# A nanobody against a Halostagnicola output domain

The surface this nanobody covers is a helical stretch, with its adjoining loops and a neighbouring strand, on a halobacterial output domain-containing protein from Halostagnicola. It mixes aliphatic and aromatic side chains with acidic groups and exposed backbone. All structures and binding effects described here are inferred by computation, not observed in experiments.

Target sequence: MVSPDDSAGSPSSHVVTVDGRQPSEAIISAIATLSGTDAASLPPLYDVIDPEALDSLYEHVRERNGGDSSAYQIVFPYEGYEVCVEFDGRIRLETS

Starting nanobody (VHH, 125 residues): QVQLVESGGGSVQAGGSLRLSCAASGTTDNIIIYGWFRQAPGKEREGVAALLPLLDRKYYADSVKGRFTVSLDNAKNTVYLQMNSLKPEDTALYYCAATRSLAANMLSESFFAYWGQGTQVTVSA

Folding the sequences together gives this model.
Amino acid sequence: MVSPDDSAGSPSSHVVTVDGRQPSEAIISAIATLSGTDAASLPPLYDVIDPEALDSLYEHVRERNGGDSSAYQIVFPYEGYEVCVEFDGRIRLETS
Amino acid sequence: QVQLVESGGGSVQAGGSLRLSCAASGTTDNIIIYGWFRQAPGKEREGVAALLPLLDRKYYADSVKGRFTVSLDNAKNTVYLQMNSLKPEDTALYYCAATRSLAANMLSESFFAYWGQGTQVTVSA
């Protein structure tokens, strides 16, 4: 029996947690790891999204909602991934 | 589903002012950015102004900076574009737009998912 809805741990989909970091830091770290490169070698995140705006929005929403932030997510392409920042503390990375 | 309805367009002489309104309805709670775009005849649609309400941040095209102001009335769920010192070059069909996403350039139409039908602004010399 094969389930079509397994989103975590699949070969083309990865989920990481922010874990008290800022989302911009978590994105860079995760993609550097998946790509086998140093974070400093990745193209600047600000080429595709404003990282300060992302981090500030994430903090603002989580503070106001007391941790109930599931209504918000930000999706953008970066380095061959579709990056989905879920404001419950998860970042989903899918290869395109 | 988000619906956007623009109003307030019209004809005005150069140097005049207009205020455009955009009434937003539907599932608007998680809209991240509202934007105003315009399209002159024979030209591509271009970003004019954008508002990130949660952070109270506003973005403007260089061509309108200092003359146009974007704002939101949360109680009415209505976005405004105040246009002062209007020039004939401001003549265009003006669109309200919205997105649940965030971009490097807040004036890039490719990141906007919801669009109004537009309201015409005509500025006479």
């Amino acid at each position: 029996m094969v389930s079509p809805d397994d989103s975590a741990g699949s070969p083309s989909s990865h989920v990481v947690t922010v874990d008290g970091r800022q989302p911009s830091e978590a994105i860079i770290s995760a993609i550097a790891t998946l790509s086998g490169t140093d974070a400093a070698s990745l193209p600047p995140l600000y080429d595709v999204i404003d990282p300060e705006a992302l981090d500030s929005l994430y903090e603002h929403v989580r503070e106001r909602n007391g941790g109930d932030s599931s209504a918000y997510q930000i999706v953008f392409p970066y380095e061959g991934y579709e990056v989905c920042v879920e404001f419950d503390g998860r970042i989903r990375l899918e290869t395109s | 589903q988000v619906q956007l309805v623009e109003s307030g367009g019209g004809s005005v002489q150069a140097g005049g002012s207009l205020r455009l309104s955009c009434a937003a309805s539907g599932t608007t709670d998680n809209i991240i950015i509202y934007g105003w775009f315009r399209q002159a005849p024979g030209k591509e649609r271009e970003g004019v102004a954008a508002l990130l309400p949660l952070l109270d941040r506003k973005y403007y095209a260089d061509s309108v900076k200092g003359r146009f102001t974007v704002s939101l009335d949360n109680a009415k769920n209505t976005v405004y574009l105040q246009m002062n010192s209007l020039k004939p070059e401001d003549t265009a069909l003006y669109y309200c737009a919205a997105t649940r996403s965030l971009a490097a350039n807040m004036l890039s139409e490719s990141f906007f998912a919801y669009w109004g039908q537009g309201t015409q602004v005509t500025v006479s010399a």

Numbering is sequential along each chain and follows no antibody scheme. Each variant is made from the incumbent, the best design so far, and compared with it.

## Leu102Phe

Here is what Leu102Phe does to this binder: it sharply lowers predicted affinity. Leu102, in CDR3, sits among the target's Ile49, Ala53, Leu54 and Ile74. Phenylalanine is also hydrophobic, but its rigid ring may fit poorly there. The variant cannot be placed reliably on the target, so that remains an inference. Leucine stays.

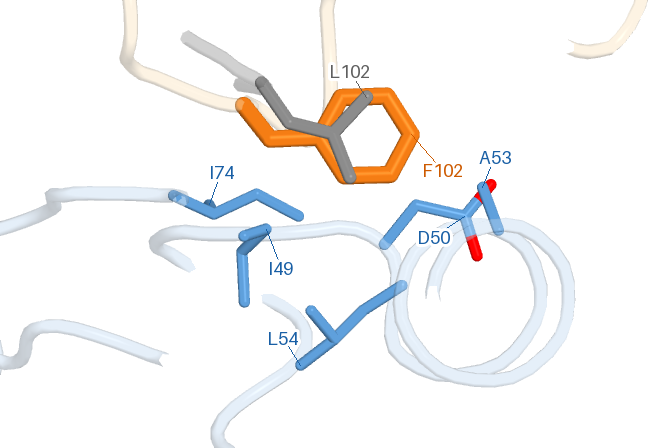
Leu102Phe beside target Ile49, Ala53, Leu54 and Ile74, with the old side chain gray, the new one orange and target residues blue. Only one of the repeated predictions is pictured each time, with dashes for its possible hydrogen bonds; the text counts only contacts that most of the models share.

## Leu102Arg and Ala104Met

Given Leu102Arg and Ala104Met, the model expects greatly diminished binding. Arginine brings a charge to leucine's nonpolar site, while methionine enlarges a CDR3 residue that lies against target Val48 and Ile49 and shares a backbone hydrogen bond with Val48. Either could be responsible, and no dependable binding geometry emerges. Both are dropped.

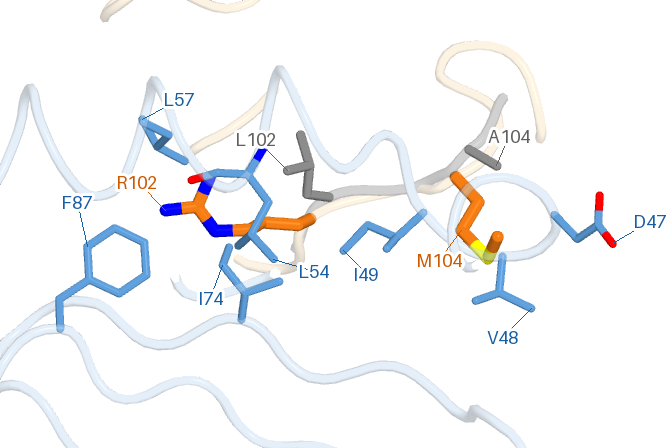
Leu102Arg and Ala104Met, laid onto the earlier design's pose, near target Val48, Ile49, Leu54 and Ile74.

## Asp29Gly

The Asp29Gly variant's predicted affinity for the target increases. Asp29, in CDR1, hydrogen-bonds to target Tyr72 through its backbone, whereas glycine only grazes that residue here. In CDR3, Ala103 gains a backbone hydrogen bond with target Asp50. Removing a negative charge near an acidic protein, or freeing the loop, may help, though the local contacts do not explain the gain. This becomes the incumbent.

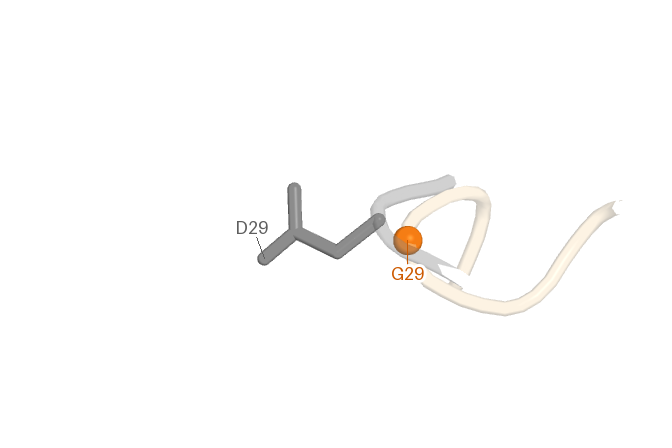
Asp29Gly, with no target residue close enough to be drawn.

## Leu54Lys and Arg100His

According to the prediction, the variant with Leu54Lys and Arg100His binds far worse than the incumbent. The binder's Leu54, in CDR2, rests on target Leu57, His60 and Tyr72, with a backbone hydrogen bond to His60. Arg100, in CDR3, only skims target Gln73 and Ile74. Lysine on a largely nonpolar patch is the likelier culprit, but the pair is not separated and the modelled complex is uncertain. Neither is kept.

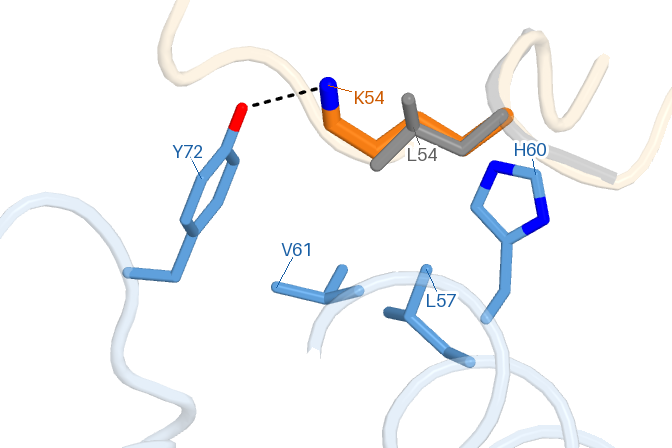
Leu54Lys near target Leu57, His60, Val61 and Tyr72.

## Ser101Asn and Ala103Gly

With Ser101Asn and Ala103Gly, the binder is predicted to hold the target more tightly. These CDR3 residues flank Leu102, and both preserve their hydrogen bonds: Asn101 to the backbone of target Val75, and Gly103, backbone to backbone, with target Asp50. The binder's Met106 now meets Asp50, while its Ile32 loses contact with target Ile74. The loop may settle more comfortably, but neither substitution can be credited alone. Both are carried forward.

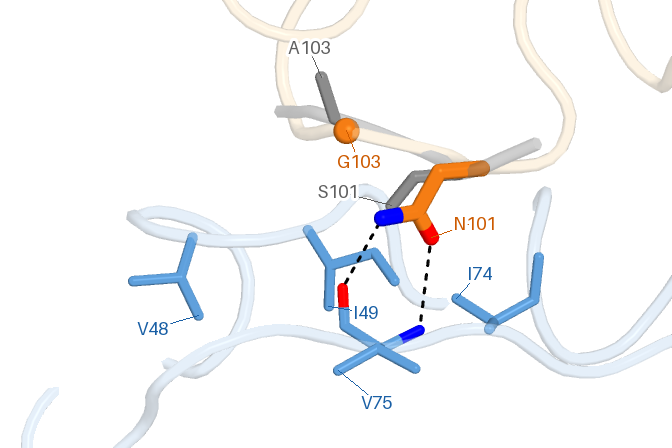
Ser101Asn and Ala103Gly beside target Val48, Ile49, Ile74 and Val75.

## Lys58Thr

Lys58Thr leaves predicted affinity essentially unchanged. Neither side chain at this CDR2 position makes a lasting contact with the target, which probably explains why the charge is dispensable. The binder's Asn30 adds a contact with target Ala71, without evident benefit. The incumbent stands.

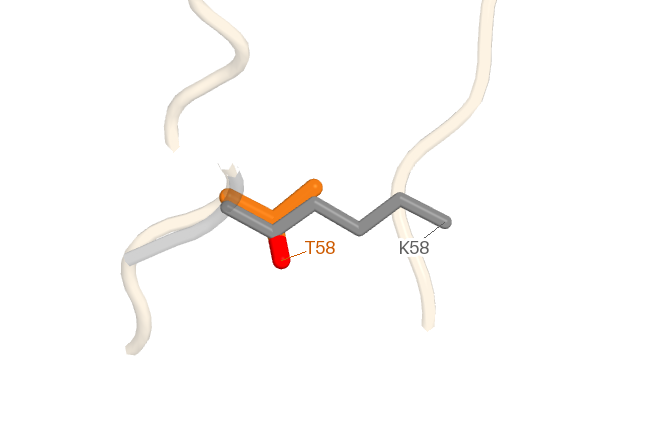
Lys58Thr, with no target residue within drawing range.

## Leu54Phe

Given Leu54Phe, the model expects much weaker binding. An aromatic ring might seem a good partner for target His60 and Tyr72, but the binder's leucine already fits against them and Leu57, and the space may not take a larger, flatter group. The variant yields no trustworthy arrangement in which to check this. Leucine is retained.

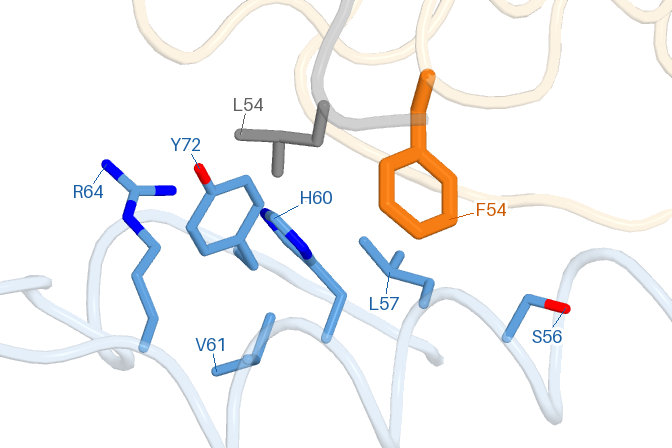
Leu54Phe among target Leu57, His60, Val61, Arg64 and Tyr72.

## Leu55Pro and Asn101Lys

Computed affinity decreases with Leu55Pro and Asn101Lys. In CDR2, Leu55 covers target Ser56, Leu57 and His60, whereas proline lies further back along the helix, on Glu52, Ala53 and Ser56. Lys101 leans on target Gln73 and gives up asparagine's hydrogen bond to Val75.

The whole binder shifts. In CDR1, Ile31 reaches target Leu57 and His60, Ile32 leaves Leu57 and Tyr72, and Asn30 trades its hydrogen bond to Ala71 for one to Tyr72. The new contacts apparently do not repay the losses, whichever substitution drives the movement. Both are discarded.

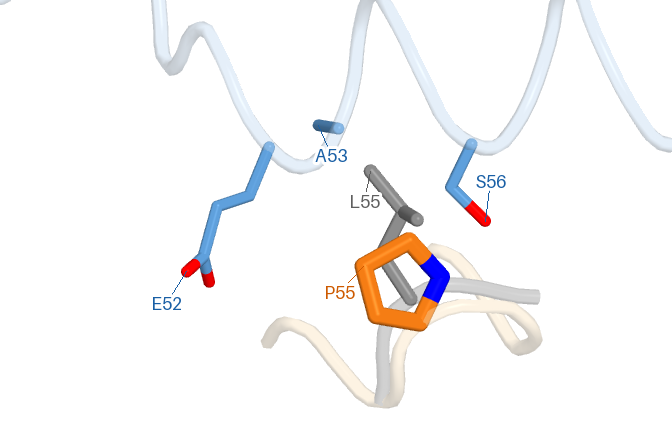
Leu55Pro near target Glu52, Ala53 and Ser56, with the old binder laid onto the new pose.

## Glu109Pro

The Glu109Pro variant is predicted to bind much as the incumbent does. This part of CDR3 has no persistent contact with the target before or after, and seems to tolerate both the lost charge and the stiffer backbone. The binder's Asn30 again picks up contact with target Ala71. The substitution is not adopted.

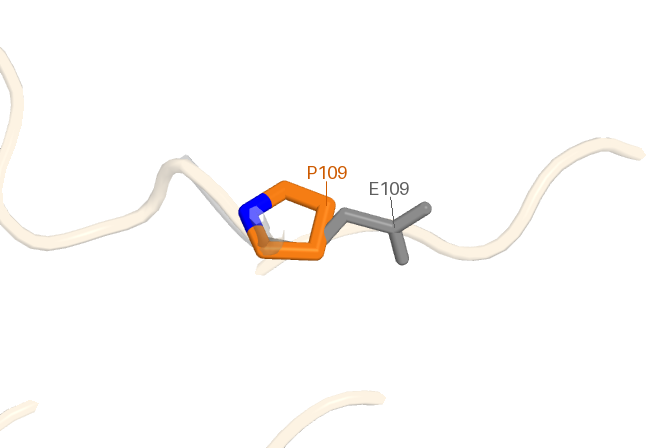
Glu109Pro, with no target residue near enough to show.

## Ile33Val and Leu52Ile

With Ile33Val and Leu52Ile, the modelled binder appears to bind about as tightly as before. Position 33, in CDR1, stays out of contact, while Ile52, in CDR2, just brushes target Ala53 and Leu57, where leucine has no regular contact. These conservative changes at the margin seem to offer little, and the incumbent remains.

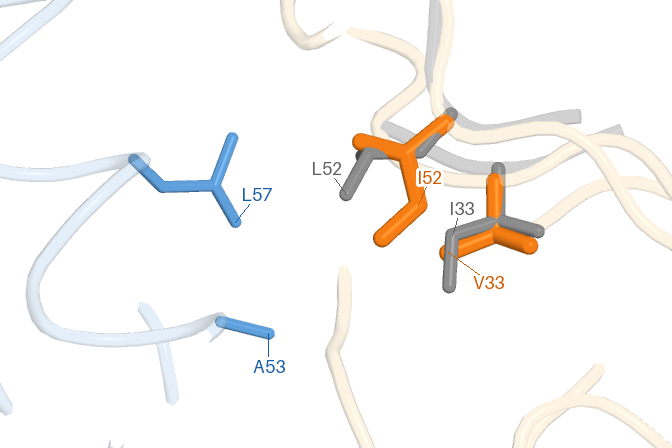
Ile33Val and Leu52Ile, with target Ala53 and Leu57.

## Phe111Leu

Phe111Leu raises this binder's predicted affinity. Neither residue at this CDR3 position consistently touches the target. However, the backbone hydrogen bond between binder Ala104 and target Val48, present in the starting design but not in every model since, returns. The smaller side chain may help indirectly by changing how the loop sits. This variant becomes the incumbent.

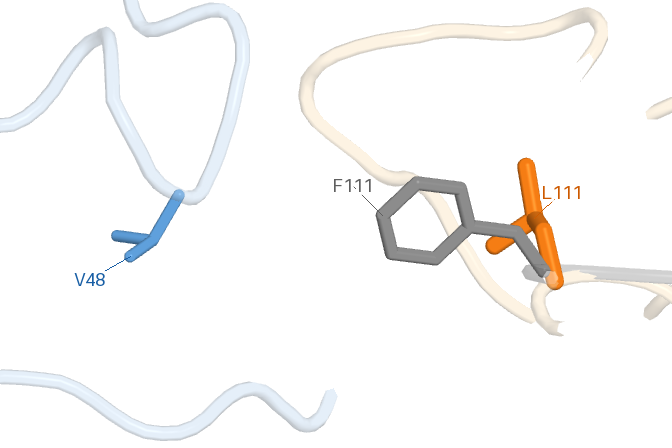
Phe111Leu, with target Val48.

## Leu102Thr

For Leu102Thr, the model expects binding to fall steeply. Threonine keeps target Ile49 and Ile74 and touches Leu57, but loses Ala53 and Leu54, and the binder's Ala104 loses its hydrogen bond to Val48. In CDR2, Leu52 gains contact with target Leu57 and Leu54 a backbone hydrogen bond to target His60, without making up the difference. A short, partly polar side chain probably underfills this hydrophobic site. Leucine stays.

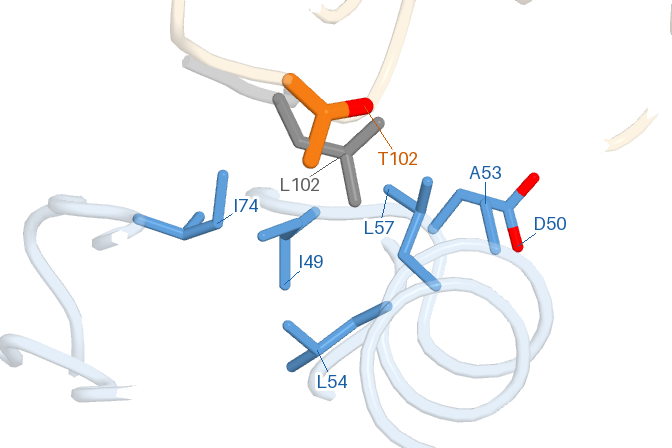
Leu102Thr among target Ile49, Ala53, Leu54, Leu57 and Ile74.

## Arg57Tyr

The Arg57Tyr variant's predicted affinity drops by a wide margin. Arg57, in CDR2, forms a salt bridge with target Glu52 and a hydrogen bond to Ser56. Uncharged tyrosine makes neither and scarcely reaches Ser56. All three loops are affected: the binder loses the hydrogen bonds from Asn30 to target Ala71 and from Ala104 to target Val48, and its Leu54 leaves target His60. The charge pair may therefore help position the whole nanobody. Arginine is retained.

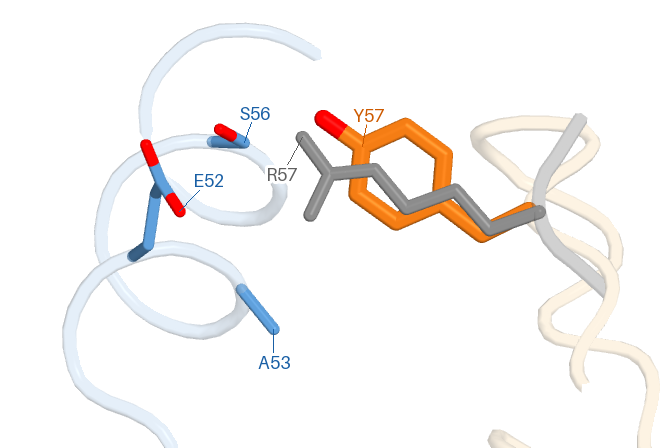
Arg57Tyr beside target Glu52, Ala53 and Ser56.

## Leu102Tyr

According to the prediction, Leu102Tyr binds far worse than the incumbent. Tyrosine contacts target Ile49, Leu54, Leu57 and Ile74 and adds backbone hydrogen bonds with Gln73 and Val75, but loses Ala53. The binder's Asn30 gains a hydrogen bond to target Tyr72, its Leu55 meets Ala53, and its Arg57 forms a salt bridge with Asp50.

Against this, the hydrogen bonds from binder Gly29 to target Tyr72 and from Asn30 to Ala71 disappear, as does the contact between binder Leu54 and target His60. The ring seems to fit only by disturbing the other loops, so new contacts alone are a poor guide. The variant is set aside.

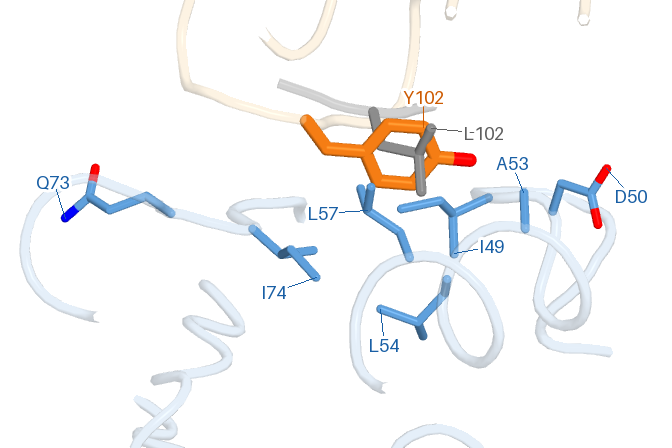
Leu102Tyr among target Ile49, Ala53, Leu54, Leu57, Gln73 and Ile74.

## Leu55Ile

With Leu55Ile, the binder is expected to hold the target about as tightly. Isoleucine keeps target Ser56 but loses Leu57 and His60, while the binder's neighbouring Leu54 regains its backbone hydrogen bond to His60. The changes may offset each other, or leucine's extra reach may matter little. The incumbent is unchanged.

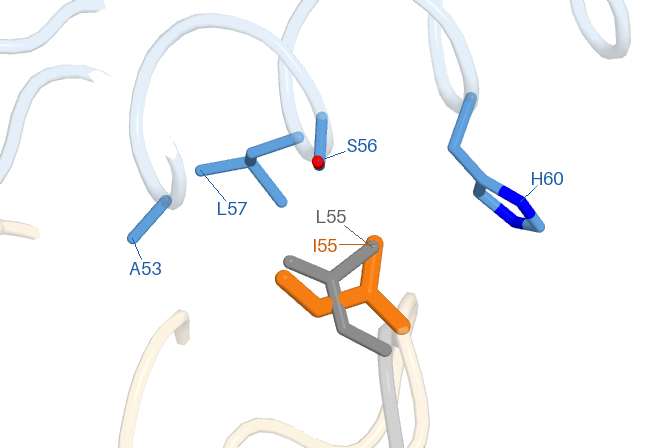
Leu55Ile near target Ala53, Ser56, Leu57 and His60.

## Ala104Ser

Ala104Ser keeps computed affinity about level. Serine lies against target Val48 and Ile49 as alanine does, although the backbone hydrogen bond to Val48 is absent. A similarly small side chain seems acceptable, and that bond alone does not appear decisive. Alanine stays.

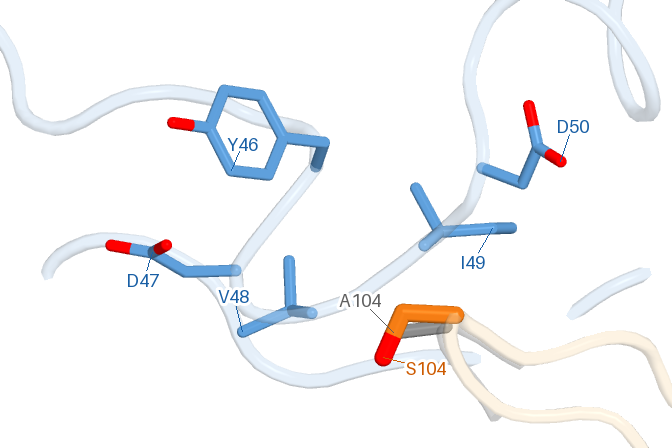
Ala104Ser beside target Asp47, Val48, Ile49 and Asp50.

## Leu54Gly and Ala104Pro

Given Leu54Gly and Ala104Pro, the model expects severely diminished binding. Glycine makes a backbone hydrogen bond to target His60 but has no side chain to cover Leu57, His60 and Tyr72. Proline still touches target Val48 and Ile49, but lacks a backbone NH and loses the bond to Val48. The binder's Asn101 also lets go of target Val75. Lost packing and a constrained CDR3 could both contribute. Neither substitution is kept.

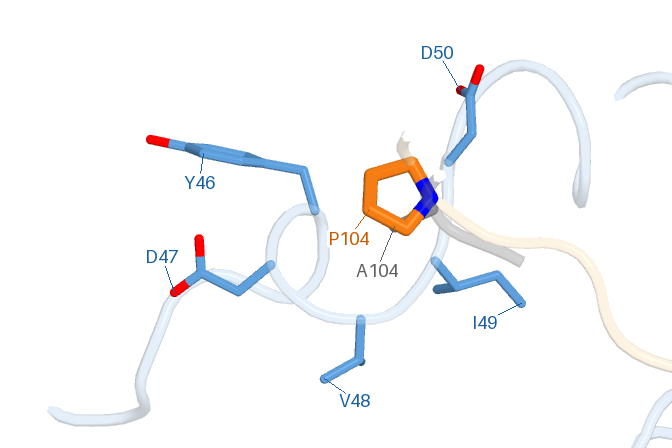
Ala104Pro beside target Asp47, Val48, Ile49 and Asp50.

## Asn30Arg and Leu54Ile

Predicted affinity is roughly maintained with Asn30Arg and Leu54Ile. Arginine rests on target Ala71 but loses asparagine's hydrogen bond to that backbone and its contact with Tyr72. Isoleucine preserves contact with target Leu57, His60 and Tyr72 and adds Val61, while the bond from binder Ala104 to target Val48 lapses. An aliphatic residue of leucine's size seems to suit position 54, though a gain from one substitution could mask a loss from the other. The incumbent holds.

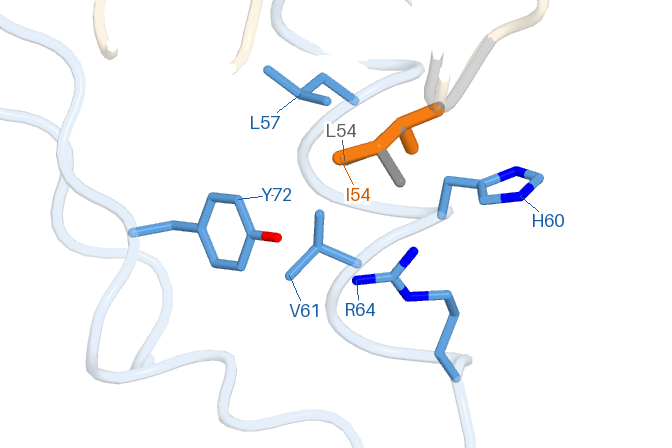
Leu54Ile among target Leu57, His60, Val61 and Tyr72.

## Leu52Ile

The Leu52Ile variant is predicted to bind much like the incumbent. Both side chains only graze target Leu57, so moving the branch point changes little, in keeping with the earlier pairing with Ile33Val. It is not carried forward.

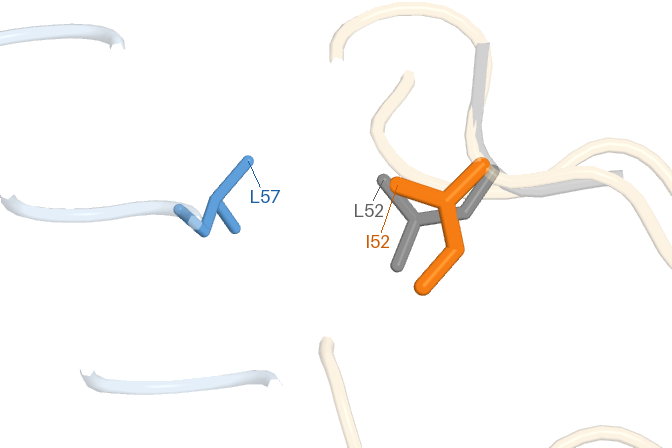
Leu52Ile next to target Leu57.

## The resulting design

The best design overall carries Asp29Gly, Ser101Asn, Ala103Gly and Phe111Leu. It is predicted to bind far better than the starting nanobody, and its interface is modelled with confidence.

Final sequence: QVQLVESGGGSVQAGGSLRLSCAASGTTGNIIIYGWFRQAPGKEREGVAALLPLLDRKYYADSVKGRFTVSLDNAKNTVYLQMNSLKPEDTALYYCAATRNLGANMLSESLFAYWGQGTQVTVSA

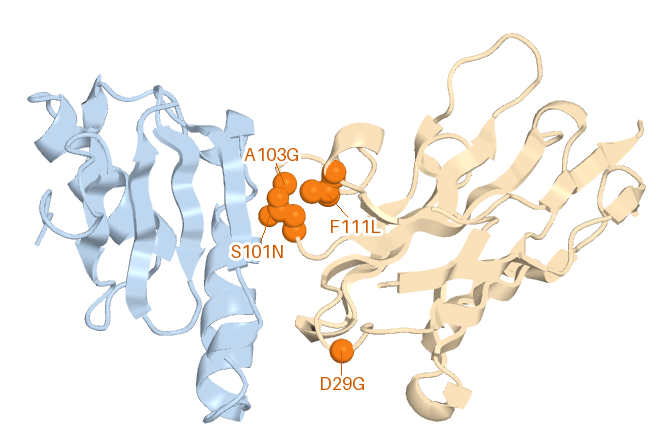
The final complex, with the target pale blue, the binder pale orange and side chains that differ from the start as orange spheres.

## What this target wants from a binder

The predictions favor medium-sized aliphatic side chains at two sites. Binder position 102 wants leucine against target Ile49, Ala53, Leu54 and Ile74, and every variant replacing it fares far worse. Binder position 54 wants leucine, or possibly isoleucine, against target Leu57, His60 and Tyr72. Beside it, Ile32 also covers Leu57 and Tyr72, and position 55 accepts leucine or isoleucine.

Polar contacts surround this core. The models favor arginine at binder position 57, facing target Glu52 and Ser56. In CDR3, they favor Asn101, Gly103 and a small residue at 104, which in the final design hydrogen-bond to the backbone of target Val75, Asp50 and Val48, respectively. In CDR1, Gly29 bonds through its backbone to target Tyr72, and Asn30 to the backbone of Ala71.

The predictions argue against aromatic rings at binder positions 54 and 102, threonine at 102 and giving up the Arg57 salt bridge. Charge at 54 or 102, glycine at 54, lysine at 101, methionine at 104 and proline at 55 or 104 are also suspect, though each appears only in a pair. The computed gains come from keeping the hydrophobic core and the salt bridge intact while adjusting the loops around them, including at position 111, which makes no steady contact of its own.